# Antibody Fv mutations against an AlpA family transcriptional regulator

The target was an AlpA family transcriptional regulator from Desulfovibrionaceae.

Target sequence: MRKVQTSLVDLAEKLPPIISRSHVEKFLGGVISSKSLANLDSLGEGPPKIKISGKVAYRTEELLTWLSTRSFAFEKGDTHAPR

Starting Fv, numbered sequentially along each chain: VH: QVQLQESGPGLVKPSETLSLTCTVSGGSIISDDSLLGWIRQPPGKGLEWIGSIHDDGHTIYNPSLKSRVTISVDTSKNQFSLKMNSMTAADTAVYYCARLDNSDIYGDGGYRRRYEYYWGQGTLVTVSS VL: QSALTQPPSVSGAPGQRVAISCTGSSAHIDFDFNVHWYQQLPRTAPKLLIYGNINRQSGVPDRFSGSQSGTSASLVITGLQPEDEADYFCQSTDLILLKKVFGTGTKVTVL

Structure prediction before any mutation:
């Protein structure tokens, strides 16, 4: 079974334009926690981040672009119109 | 432009502590967007990440080295440092300091991603009696 | 255990195409494979060429390109030049152990 990278960027229309690190888990349905993002940021592997009033936040389109590099759909049979 | 330079002893005796300093020029070491770190390379071999520190003092270390490594920042001197205890011959390597800037620039022309990785020249540390 | 495996060496004549693979060997890297590529000339510090699998760093010629599929990534050099003779390393992360992982390195030789 082959993994196929999938894009999540179209979800930006359904999310706030900016998401703080503390609220990422809530807005993304629990697929990534604020602690996981803090750890990735400590390793330099997190999404591009911004600071607003001393708090770490992410522009939603960029967070979703970054998340898309870590997201896969499984290729099944003759399903070949990837998004 | 940002430049990094390692300084410290080139020779360390077994069981002693290595202390290295990285001096940052061409920019402030205190930056919301930067991650400071140390990487080493044994002669003729590959690279090994030692650890990193944020501008707020939060650290993360390679688990294999964590028990004997400390990274710290001295903002008044625009420097950060590495201490590594209990040195052995296996620790002989070129030690690099490095700075990663990974941030957004959002202006009139829209989004621009800034991903810049600055390395020092490296300093050879030999562990020998 | 986390590893990024590269061929020890590749070679090509000037003007030819060479490719360097970087393969994650651990399930810990399988879903989070995001690869950076560095060039290291003799006795110098590594220089970032490609970040995030595909993005060329400023000043890097467009004959260098990166790609990723599954748990494997590639650096491709087209139009090989004598100055491209160097060591090349991939780098990613192990998100379970929380560490940066460098590849084993590939020496590119220009014939």
């Amino acid at each position: 079974m082959r993994k196929v990278q999938t894009s999540l960027v179209d979800l930006a229309e359904k999310l706030p334009p900016i998401i703080s690190r503390s609220h990422v888990e809530k807005f993304l349905g629990g697929v990534i926690s604020s602690k996981s993002l803090a750890n990735l940021d400590s390793l330099g592997e997190g999404p591009p981040k911004i600071k607003i009033s001393g708090k770490v936040a992410y522009r939603t389109e960029e967070l979703l672009t970054w998340l898309s590099t870590r997201s896969f759909a499984f290729e099944k049979g003759d399903t070949h119109a990837p998004r | 432009q940002v430049q990094l330079q390692e300084s410290g002893p080139g020779l360390v005796k077994p069981s002693e502590t290595l202390s290295l300093t990285c001096t940052v020029s061409g920019g402030s070491i205190i930056s919301d967007d930067s991650l400071l770190g140390w990487i080493r390379q044994p002669p003729g071999k590959g690279l090994e990440w030692i650890g990193s520190i944020h501008d707020d003092g939060h650290t993360i270390y390679n688990p294999s080295l964590k028990s004997r490594v400390t990274i710290s920042v001295d903002t008044s001197k625009n420097q950060f440092s590495l201490k590594m205890n209990s040195m052995t011959a296996a620790d002989t390597a070129v030690y690099y300091c490095a700075r990663l800037d990974n941030s957004d620039i959002y202006g009139d022309g829209g989004y621009r991603r800034r991903y810049e990785y600055y390395w020092g020249q490296g300093t050879l540390v030999t562990v020998s009696s | 255990q986390s590893a990024l495996t590269q061929p020890p060496s590749v070679s090509g004549a000037p003007g030819q195409r060479v490719a360097i693979s970087c393969t994650g060997s651990s399930a810990h890297i399988d879903f989070d494979f995001n690869v950076h590529w560095y060039q290291q000339l003799p006795r110098t510090a590594p220089k970032l060429l490609i970040y995030g699998n595909i993005n060329r760093q400023s000043g890097v010629p467009d004959r260098f390109s990166g790609s990723q599929s599954g748990t494997s990534a590639s650096l491709v050099i087209t139009g090989l030049q004598p100055e491209d003779e160097a060591d090349y390393f991939c780098q990613s992360t192990d998100l379970i152990l929380l560490k940066k992982v460098f590849g084993t390195g590939t020496k590119v030789t220009v014939l």

All structures and binding effects described here were computed, and none was measured.

## Step 1: heavy-chain Ser52Asp, Leu100Phe; light-chain Leu95Ala, Leu98Tyr

These mutations were predicted to be tolerated without benefit, so the starting Fv remained the working design. Light-chain Tyr98 kept the leucine's contacts with target Asn39 and Leu43, reached Leu40 and hydrogen-bonded to Ser36. However, light-chain Ala95 lost target Leu40, and heavy-chain Phe100 lost target Gly44. Gains and losses may have cancelled.

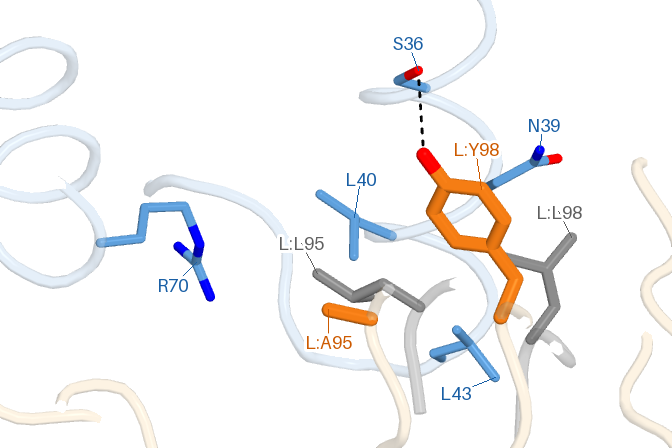
Light-chain Leu98Tyr and Leu95Ala, with old side chains gray and new ones orange, near target Ser36, Asn39, Leu40 and Leu43 in blue. These views use one predicted model apiece and draw its polar contacts as dashes; the text follows the consensus of the predictions, so the two can differ.

## Step 2: heavy-chain Arg112Val, Tyr117Val; light-chain Thr93Val, Lys99Ala

This set was predicted to be advantageous and became the working design. Light-chain residue 93 moved from target Glu45 to Leu43, a natural partner for nonpolar valine, while the other mutated residues made little or no contact. The pose shifted, bringing heavy-chain Asp56 into a salt bridge with target Lys51 and heavy-chain Asp33 against target Pro48. The benefit may have come from this repositioning, but no single mutation could be credited.

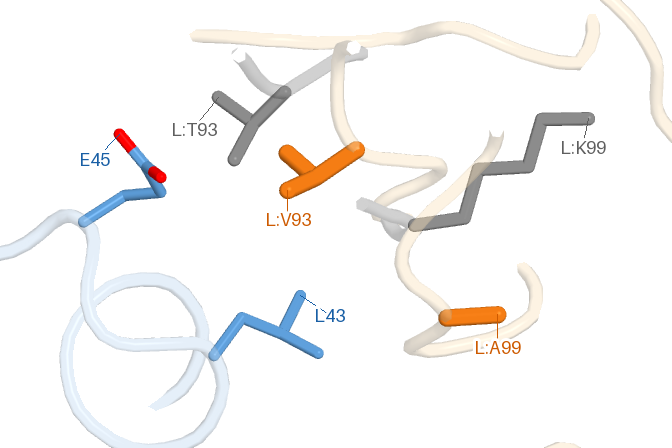
Light-chain Thr93Val and Lys99Ala with target Leu43 and Glu45.

## Step 3: light-chain Asn55Tyr

This CDR-L2 mutation was predicted to be damaging and was dropped. Neither side chain engaged the target consistently. Elsewhere, heavy-chain Asn102 lost its hydrogen bond to the target Gly44 backbone, and heavy-chain Arg113 left target Thr69, suggesting an indirect effect.

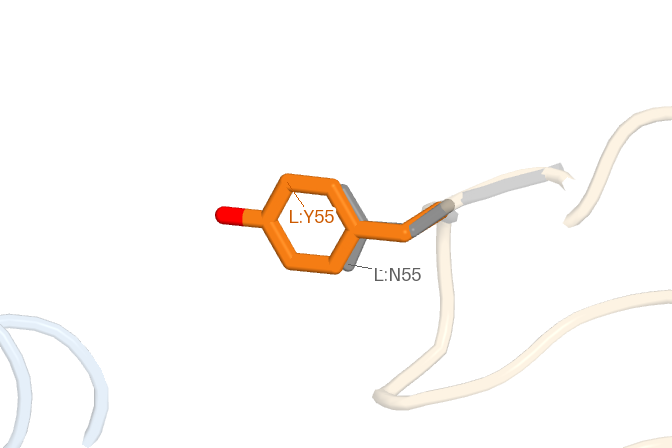
Light-chain Asn55Tyr, with the old binder laid onto the new pose and no target residue near enough to draw.

## Step 4: heavy-chain Asp33Asn

Replacing this CDR-H1 acid with its amide was predicted to be advantageous, and the mutation was kept. Both residues lay against target Pro48 and hydrogen-bonded to the Lys49 backbone, so the contacts did not explain the gain. Possibly the site preferred the same shape without a negative charge.

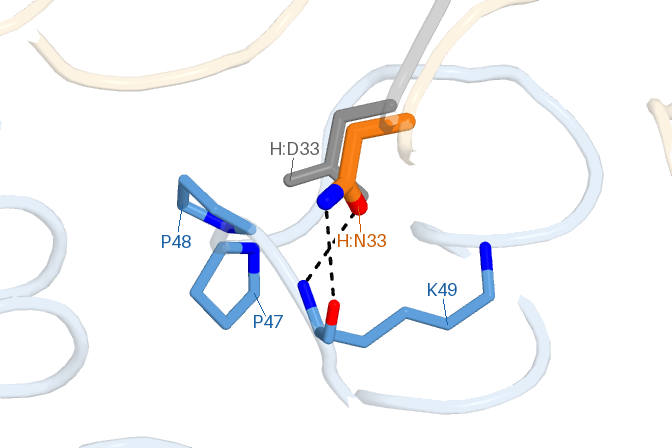
Heavy-chain Asp33Asn beside target Pro47, Pro48 and Lys49.

## Step 5: heavy-chain Asn33Thr, Leu100Tyr; light-chain Ile54Phe, Leu95Ile

The combination was predicted to be damaging and was set aside. Heavy-chain Thr33 lost the hydrogen bond to target Lys49 and only grazed Pro48, while heavy-chain Tyr100 gave up target Gly44. Light-chain Phe54 made no lasting contact. Gains that included a hydrogen bond from the light-chain Ile95 backbone to target Asn39 apparently did not compensate.

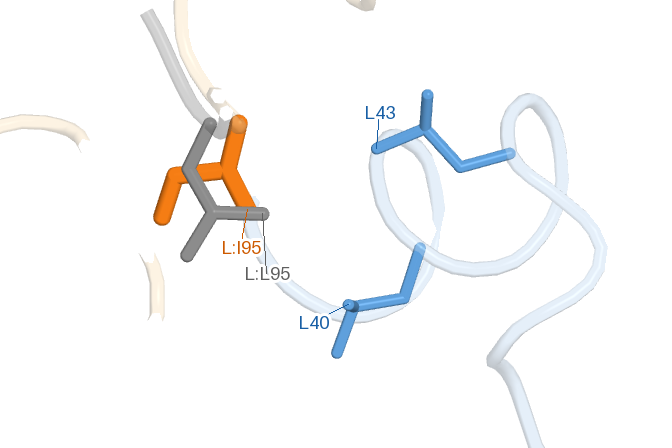
Light-chain Leu95Ile near target Leu40 and Leu43.

## Step 6: heavy-chain Asn33Asp, Asp104Leu, Tyr115Arg

Together these were predicted to be damaging, and the working design stood. Heavy-chain Asp33 formed a salt bridge with target Lys49 but sat near the like charge of target Asp41. Heavy-chain Arg115 replaced tyrosine's packing and hydrogen bond at target Glu45 with a salt bridge. Heavy-chain Leu104 removed an acid beside target Glu62 and reached Pro48, though undoing step 4 may have masked any benefit.

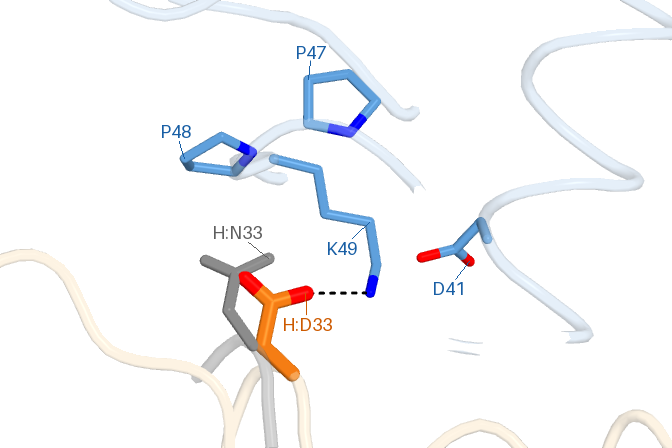
Heavy-chain Asn33Asp with target Asp41, Pro47, Pro48 and Lys49.

## Step 7: heavy-chain Asn33Tyr, Leu100Phe; light-chain Phe33Val

These mutations were predicted to be severely damaging and were discarded. Heavy-chain Tyr33 lost target Pro48 and Lys49, and heavy-chain Phe100 again lost target Gly44. Aromatic rings may have fitted poorly so close to the target backbone, although Phe100 had been tolerated in step 1. The smaller light-chain Val33 kept target Arg70 but no longer reached Phe72.

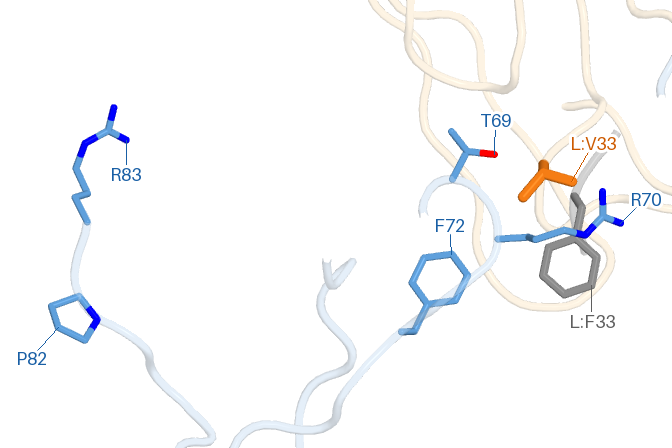
Light-chain Phe33Val with target Thr69, Arg70, Phe72, Pro82 and Arg83.

## Step 8: heavy-chain Leu35Ile, Ser103Thr, Tyr111His; light-chain Leu98Ile

This group was predicted to be strongly damaging and went no further. Heavy-chain Ile35 lost leucine's packing against target Leu43, heavy-chain His111 only brushed target Glu62 where tyrosine had covered Glu61 and Glu62, and heavy-chain Thr103 made no firm contact. Light-chain Ile98 kept target Asn39. The pose shifted, and heavy-chain His54 lost its hydrogen bond to the target Ser42 backbone. Even conservative replacements, taken together, appeared able to unseat the interface.

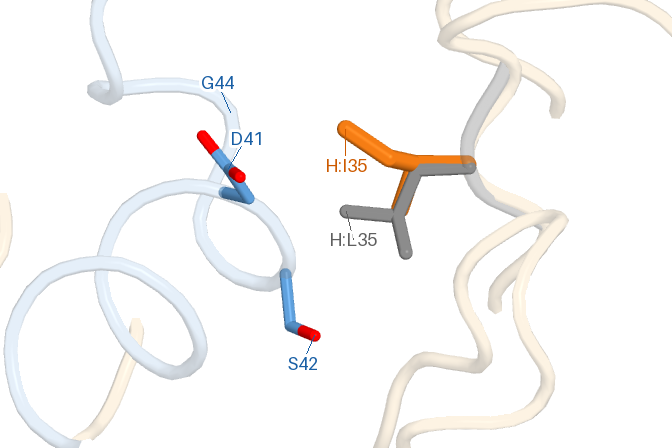
Heavy-chain Leu35Ile near target Asp41, Ser42 and Gly44, with the old binder laid onto the new pose.

## Step 9: heavy-chain Asp104Tyr, Val117Gln; light-chain Asn34Phe

The predicted effect was damaging, so none was retained. Heavy-chain Tyr104 spread beyond target Glu62 to Pro48, Thr65 and Trp66, hydrogen-bonding to the Trp66 backbone, while heavy-chain residue 117 stayed out of contact. But light-chain residue 34 left target Glu45 for Arg70, heavy-chain Tyr115 lost its packing against that glutamate, and heavy-chain His54 traded target Ser42 for Asp41. These disturbances may have outweighed the new packing.

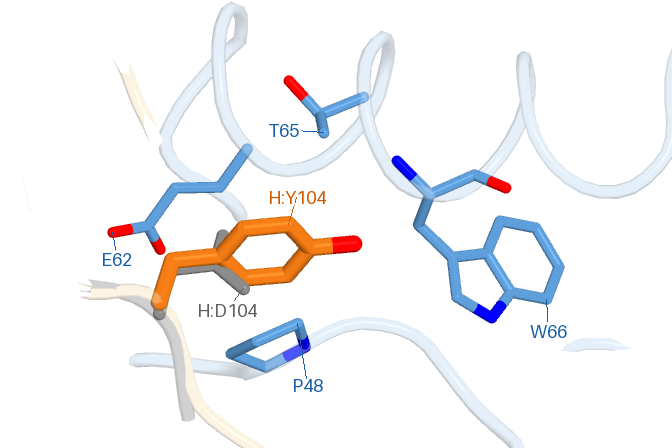
Heavy-chain Asp104Tyr with target Pro48, Glu62, Thr65 and Trp66.

## Step 10: heavy-chain Leu100His, Arg113Asn; light-chain Leu98Gly

This variant was predicted to be highly damaging and was abandoned. Previously, heavy-chain Leu100 and Arg113 had rested against target Gly44 and Thr65, respectively, and light-chain Leu98 against target Asn39. The variant could not be placed reliably on the target, so its contacts offered no explanation.

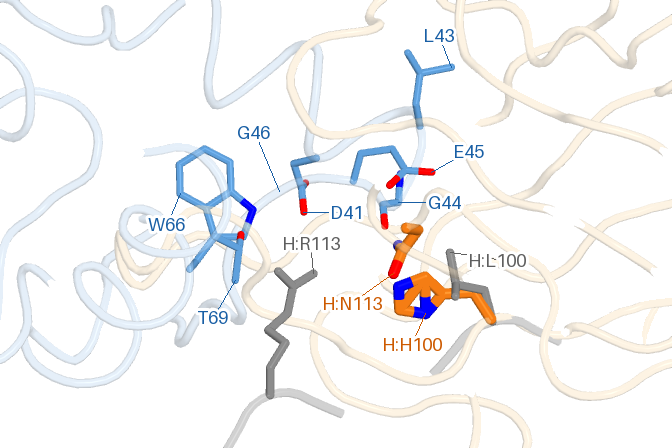
Heavy-chain Arg113Asn and Leu100His laid onto the earlier pose, near target Leu43, Gly44, Glu45, Trp66 and Thr69.

## Step 11: heavy-chain Asp104Val, Arg113Phe; light-chain Asn55Tyr

These mutations were predicted to be advantageous, and all entered the working design. Heavy-chain Val104 removed the like charge beside target Glu62 and fitted against Pro48, Glu62 and Thr65. Heavy-chain Phe113 met target Pro48, Trp66 and Thr69, whereas arginine had lain against Thr65. Light-chain Tyr55 now reached target Thr69, although light-chain Phe33 lost target Arg70 and Phe72. Nonpolar side chains plausibly suited the proline and tryptophan surface, but the individual contributions were not separated.

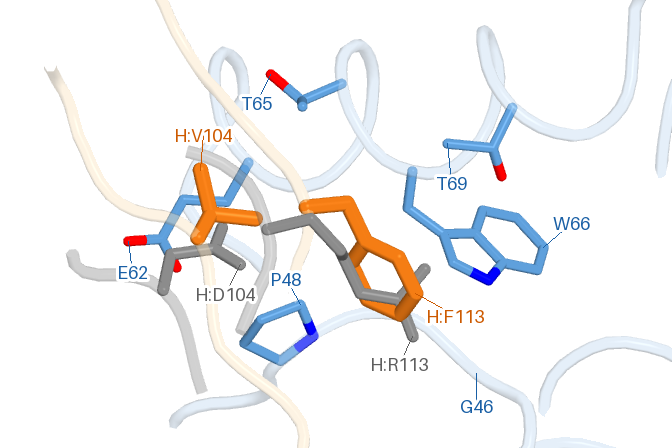
Heavy-chain Arg113Phe and Asp104Val with target Pro48, Glu62, Thr65, Trp66 and Thr69.

## Step 12: heavy-chain Ile60Val, Tyr106Lys, Tyr111Pro

The set was predicted to be tolerated, with no gain, and was not adopted. Heavy-chain Pro111 matched tyrosine's packing against target Val9, Glu61 and Thr65, suggesting that an aromatic ring was unnecessary there. Heavy-chain Val60 kept target Leu43 but lost Ser42, and heavy-chain residue 106 remained uninvolved.

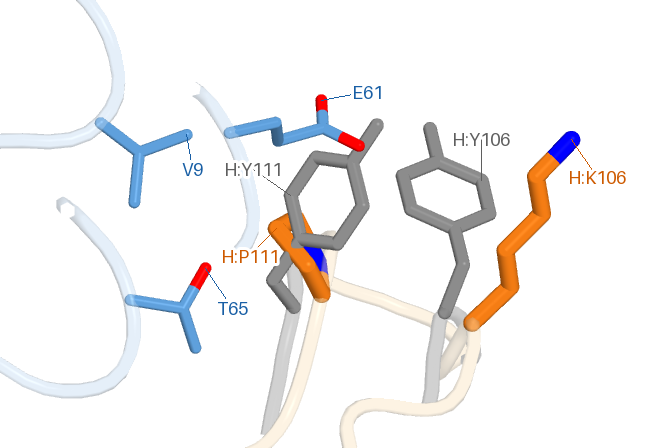
Heavy-chain Tyr111Pro and Tyr106Lys with target Val9, Glu61 and Thr65.

## Step 13: light-chain Leu98Lys

Lysine was predicted to be tolerated but neutral, so leucine stayed. Both side chains leaned on target Asn39, perhaps because lysine's aliphatic stem could stand in for leucine. Light-chain Phe31 lost target Arg83 at no evident cost.

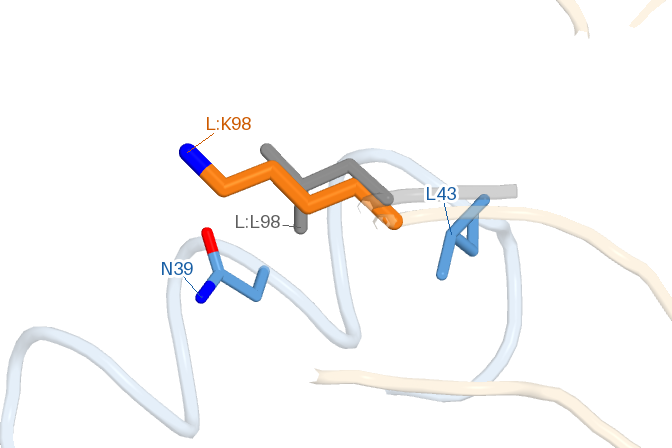
Light-chain Leu98Lys beside target Asn39 and Leu43.

## Step 14: heavy-chain Ser28Pro, Ile60Val, Asp101His

These were predicted to be tolerated, making too little difference to replace the working design. Heavy-chain residues 28 and 101 had no stable target contact before or after, while heavy-chain Val60 lost target Leu43 and only skimmed Ser42. Light-chain Phe31 and Asp32 both released target Arg83, suggesting that it contributed little.

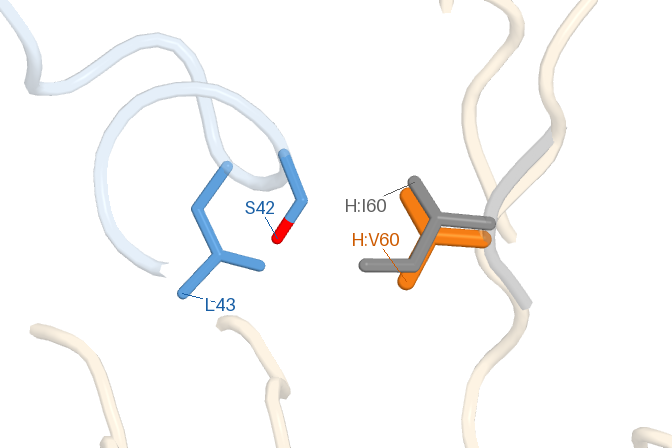
Heavy-chain Ile60Val near target Ser42 and Leu43.

## Step 15: heavy-chain His54Asp

This CDR-H2 mutation was predicted to be damaging, and histidine was retained. Histidine had sat against target Ser42 and hydrogen-bonded to its backbone, whereas aspartate did neither. Its shorter reach, and perhaps repulsion from target Asp41, could explain the loss. A new salt bridge between heavy-chain Asp55 and target Lys49 did not make up for it.

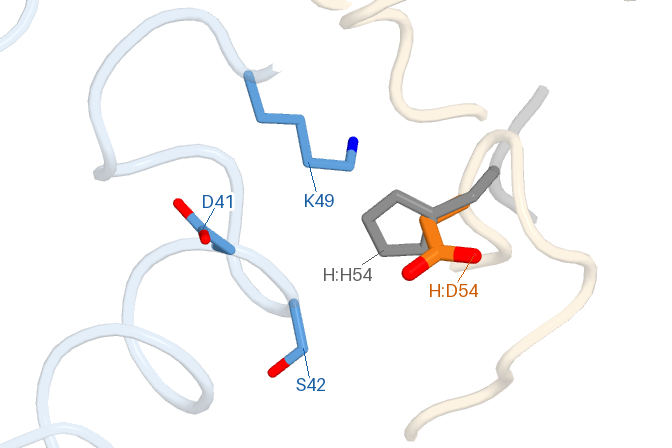
Heavy-chain His54Asp with target Asp41, Ser42 and Lys49.

## Step 16: heavy-chain Tyr111Pro; light-chain Phe31Ile, Tyr55Asn

The combination was predicted to be tolerated without improvement and was not kept. Heavy-chain Pro111 again preserved tyrosine's contacts. Light-chain Ile31 lost target Arg83 and light-chain Asn55 lost target Thr69, while light-chain Phe33 regained target Arg70. The harmless reversal at light-chain position 55 suggested that step 11 owed more to its heavy-chain mutations.

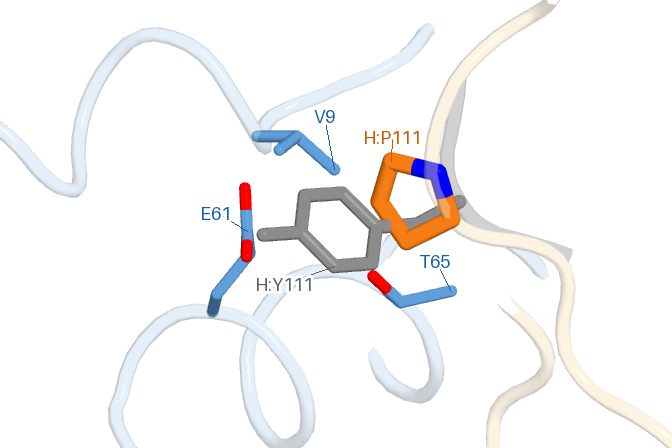
Heavy-chain Tyr111Pro beside target Val9, Glu61 and Thr65.

## The resulting design

The working design from step 11 was the best overall and was predicted to bind far better than the start. It carried heavy-chain Asp33Asn, Asp104Val, Arg112Val, Arg113Phe and Tyr117Val, with light-chain Asn55Tyr, Thr93Val and Lys99Ala.

Final sequence: VH: QVQLQESGPGLVKPSETLSLTCTVSGGSIISDNSLLGWIRQPPGKGLEWIGSIHDDGHTIYNPSLKSRVTISVDTSKNQFSLKMNSMTAADTAVYYCARLDNSVIYGDGGYVFRYEVYWGQGTLVTVSS VL: QSALTQPPSVSGAPGQRVAISCTGSSAHIDFDFNVHWYQQLPRTAPKLLIYGNIYRQSGVPDRFSGSQSGTSASLVITGLQPEDEADYFCQSVDLILLAKVFGTGTKVTVL

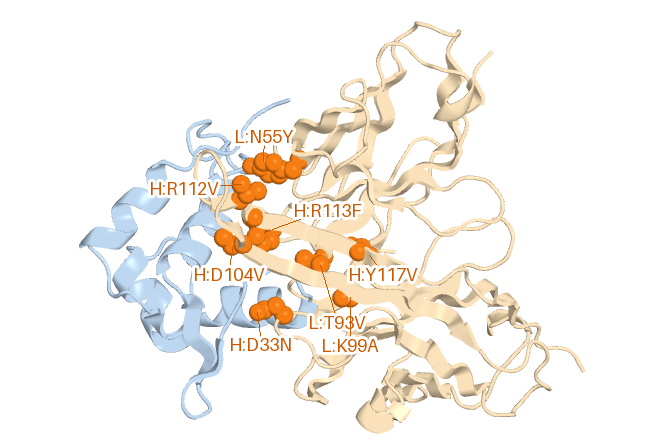
The whole final complex, with the target pale blue, the binder pale orange and side chains that differ from the start as orange spheres.

## What the predictions favored

Along target Ser42 to Lys49, the predictions favored hydrogen bonds to the backbone, supplied by heavy-chain Asn33, His54 and Asn102 and light-chain Lys100. Single mutations supported asparagine at heavy-chain position 33 and histidine at 54, each over aspartate. Aliphatic heavy-chain Leu35, Ile60 and Leu100 and light-chain Val93 covered target Leu43 and Gly44, while heavy-chain Tyr115 and light-chain His36 hydrogen-bonded to target Glu45.

At target Pro48 and the helix from Glu62 to Thr69, they favored a compact nonpolar residue at heavy-chain position 104 together with an aromatic one at 113. Salt bridges joined heavy-chain Asp56 to target Lys51 and light-chain Asp32 to target Arg70. There was latitude for proline at heavy-chain position 111 and lysine at light-chain position 98, and contacts with target Arg83 appeared dispensable.

The clearest thing to avoid was aspartate at heavy-chain positions 33 and 54, near target Asp41. Aromatic replacements at heavy-chain positions 33 and 100 also looked unpromising, though they were tried only in combinations. Variants that lost the hydrogen bond to the target Ser42 backbone were predicted to bind worse, even when they gained contacts elsewhere.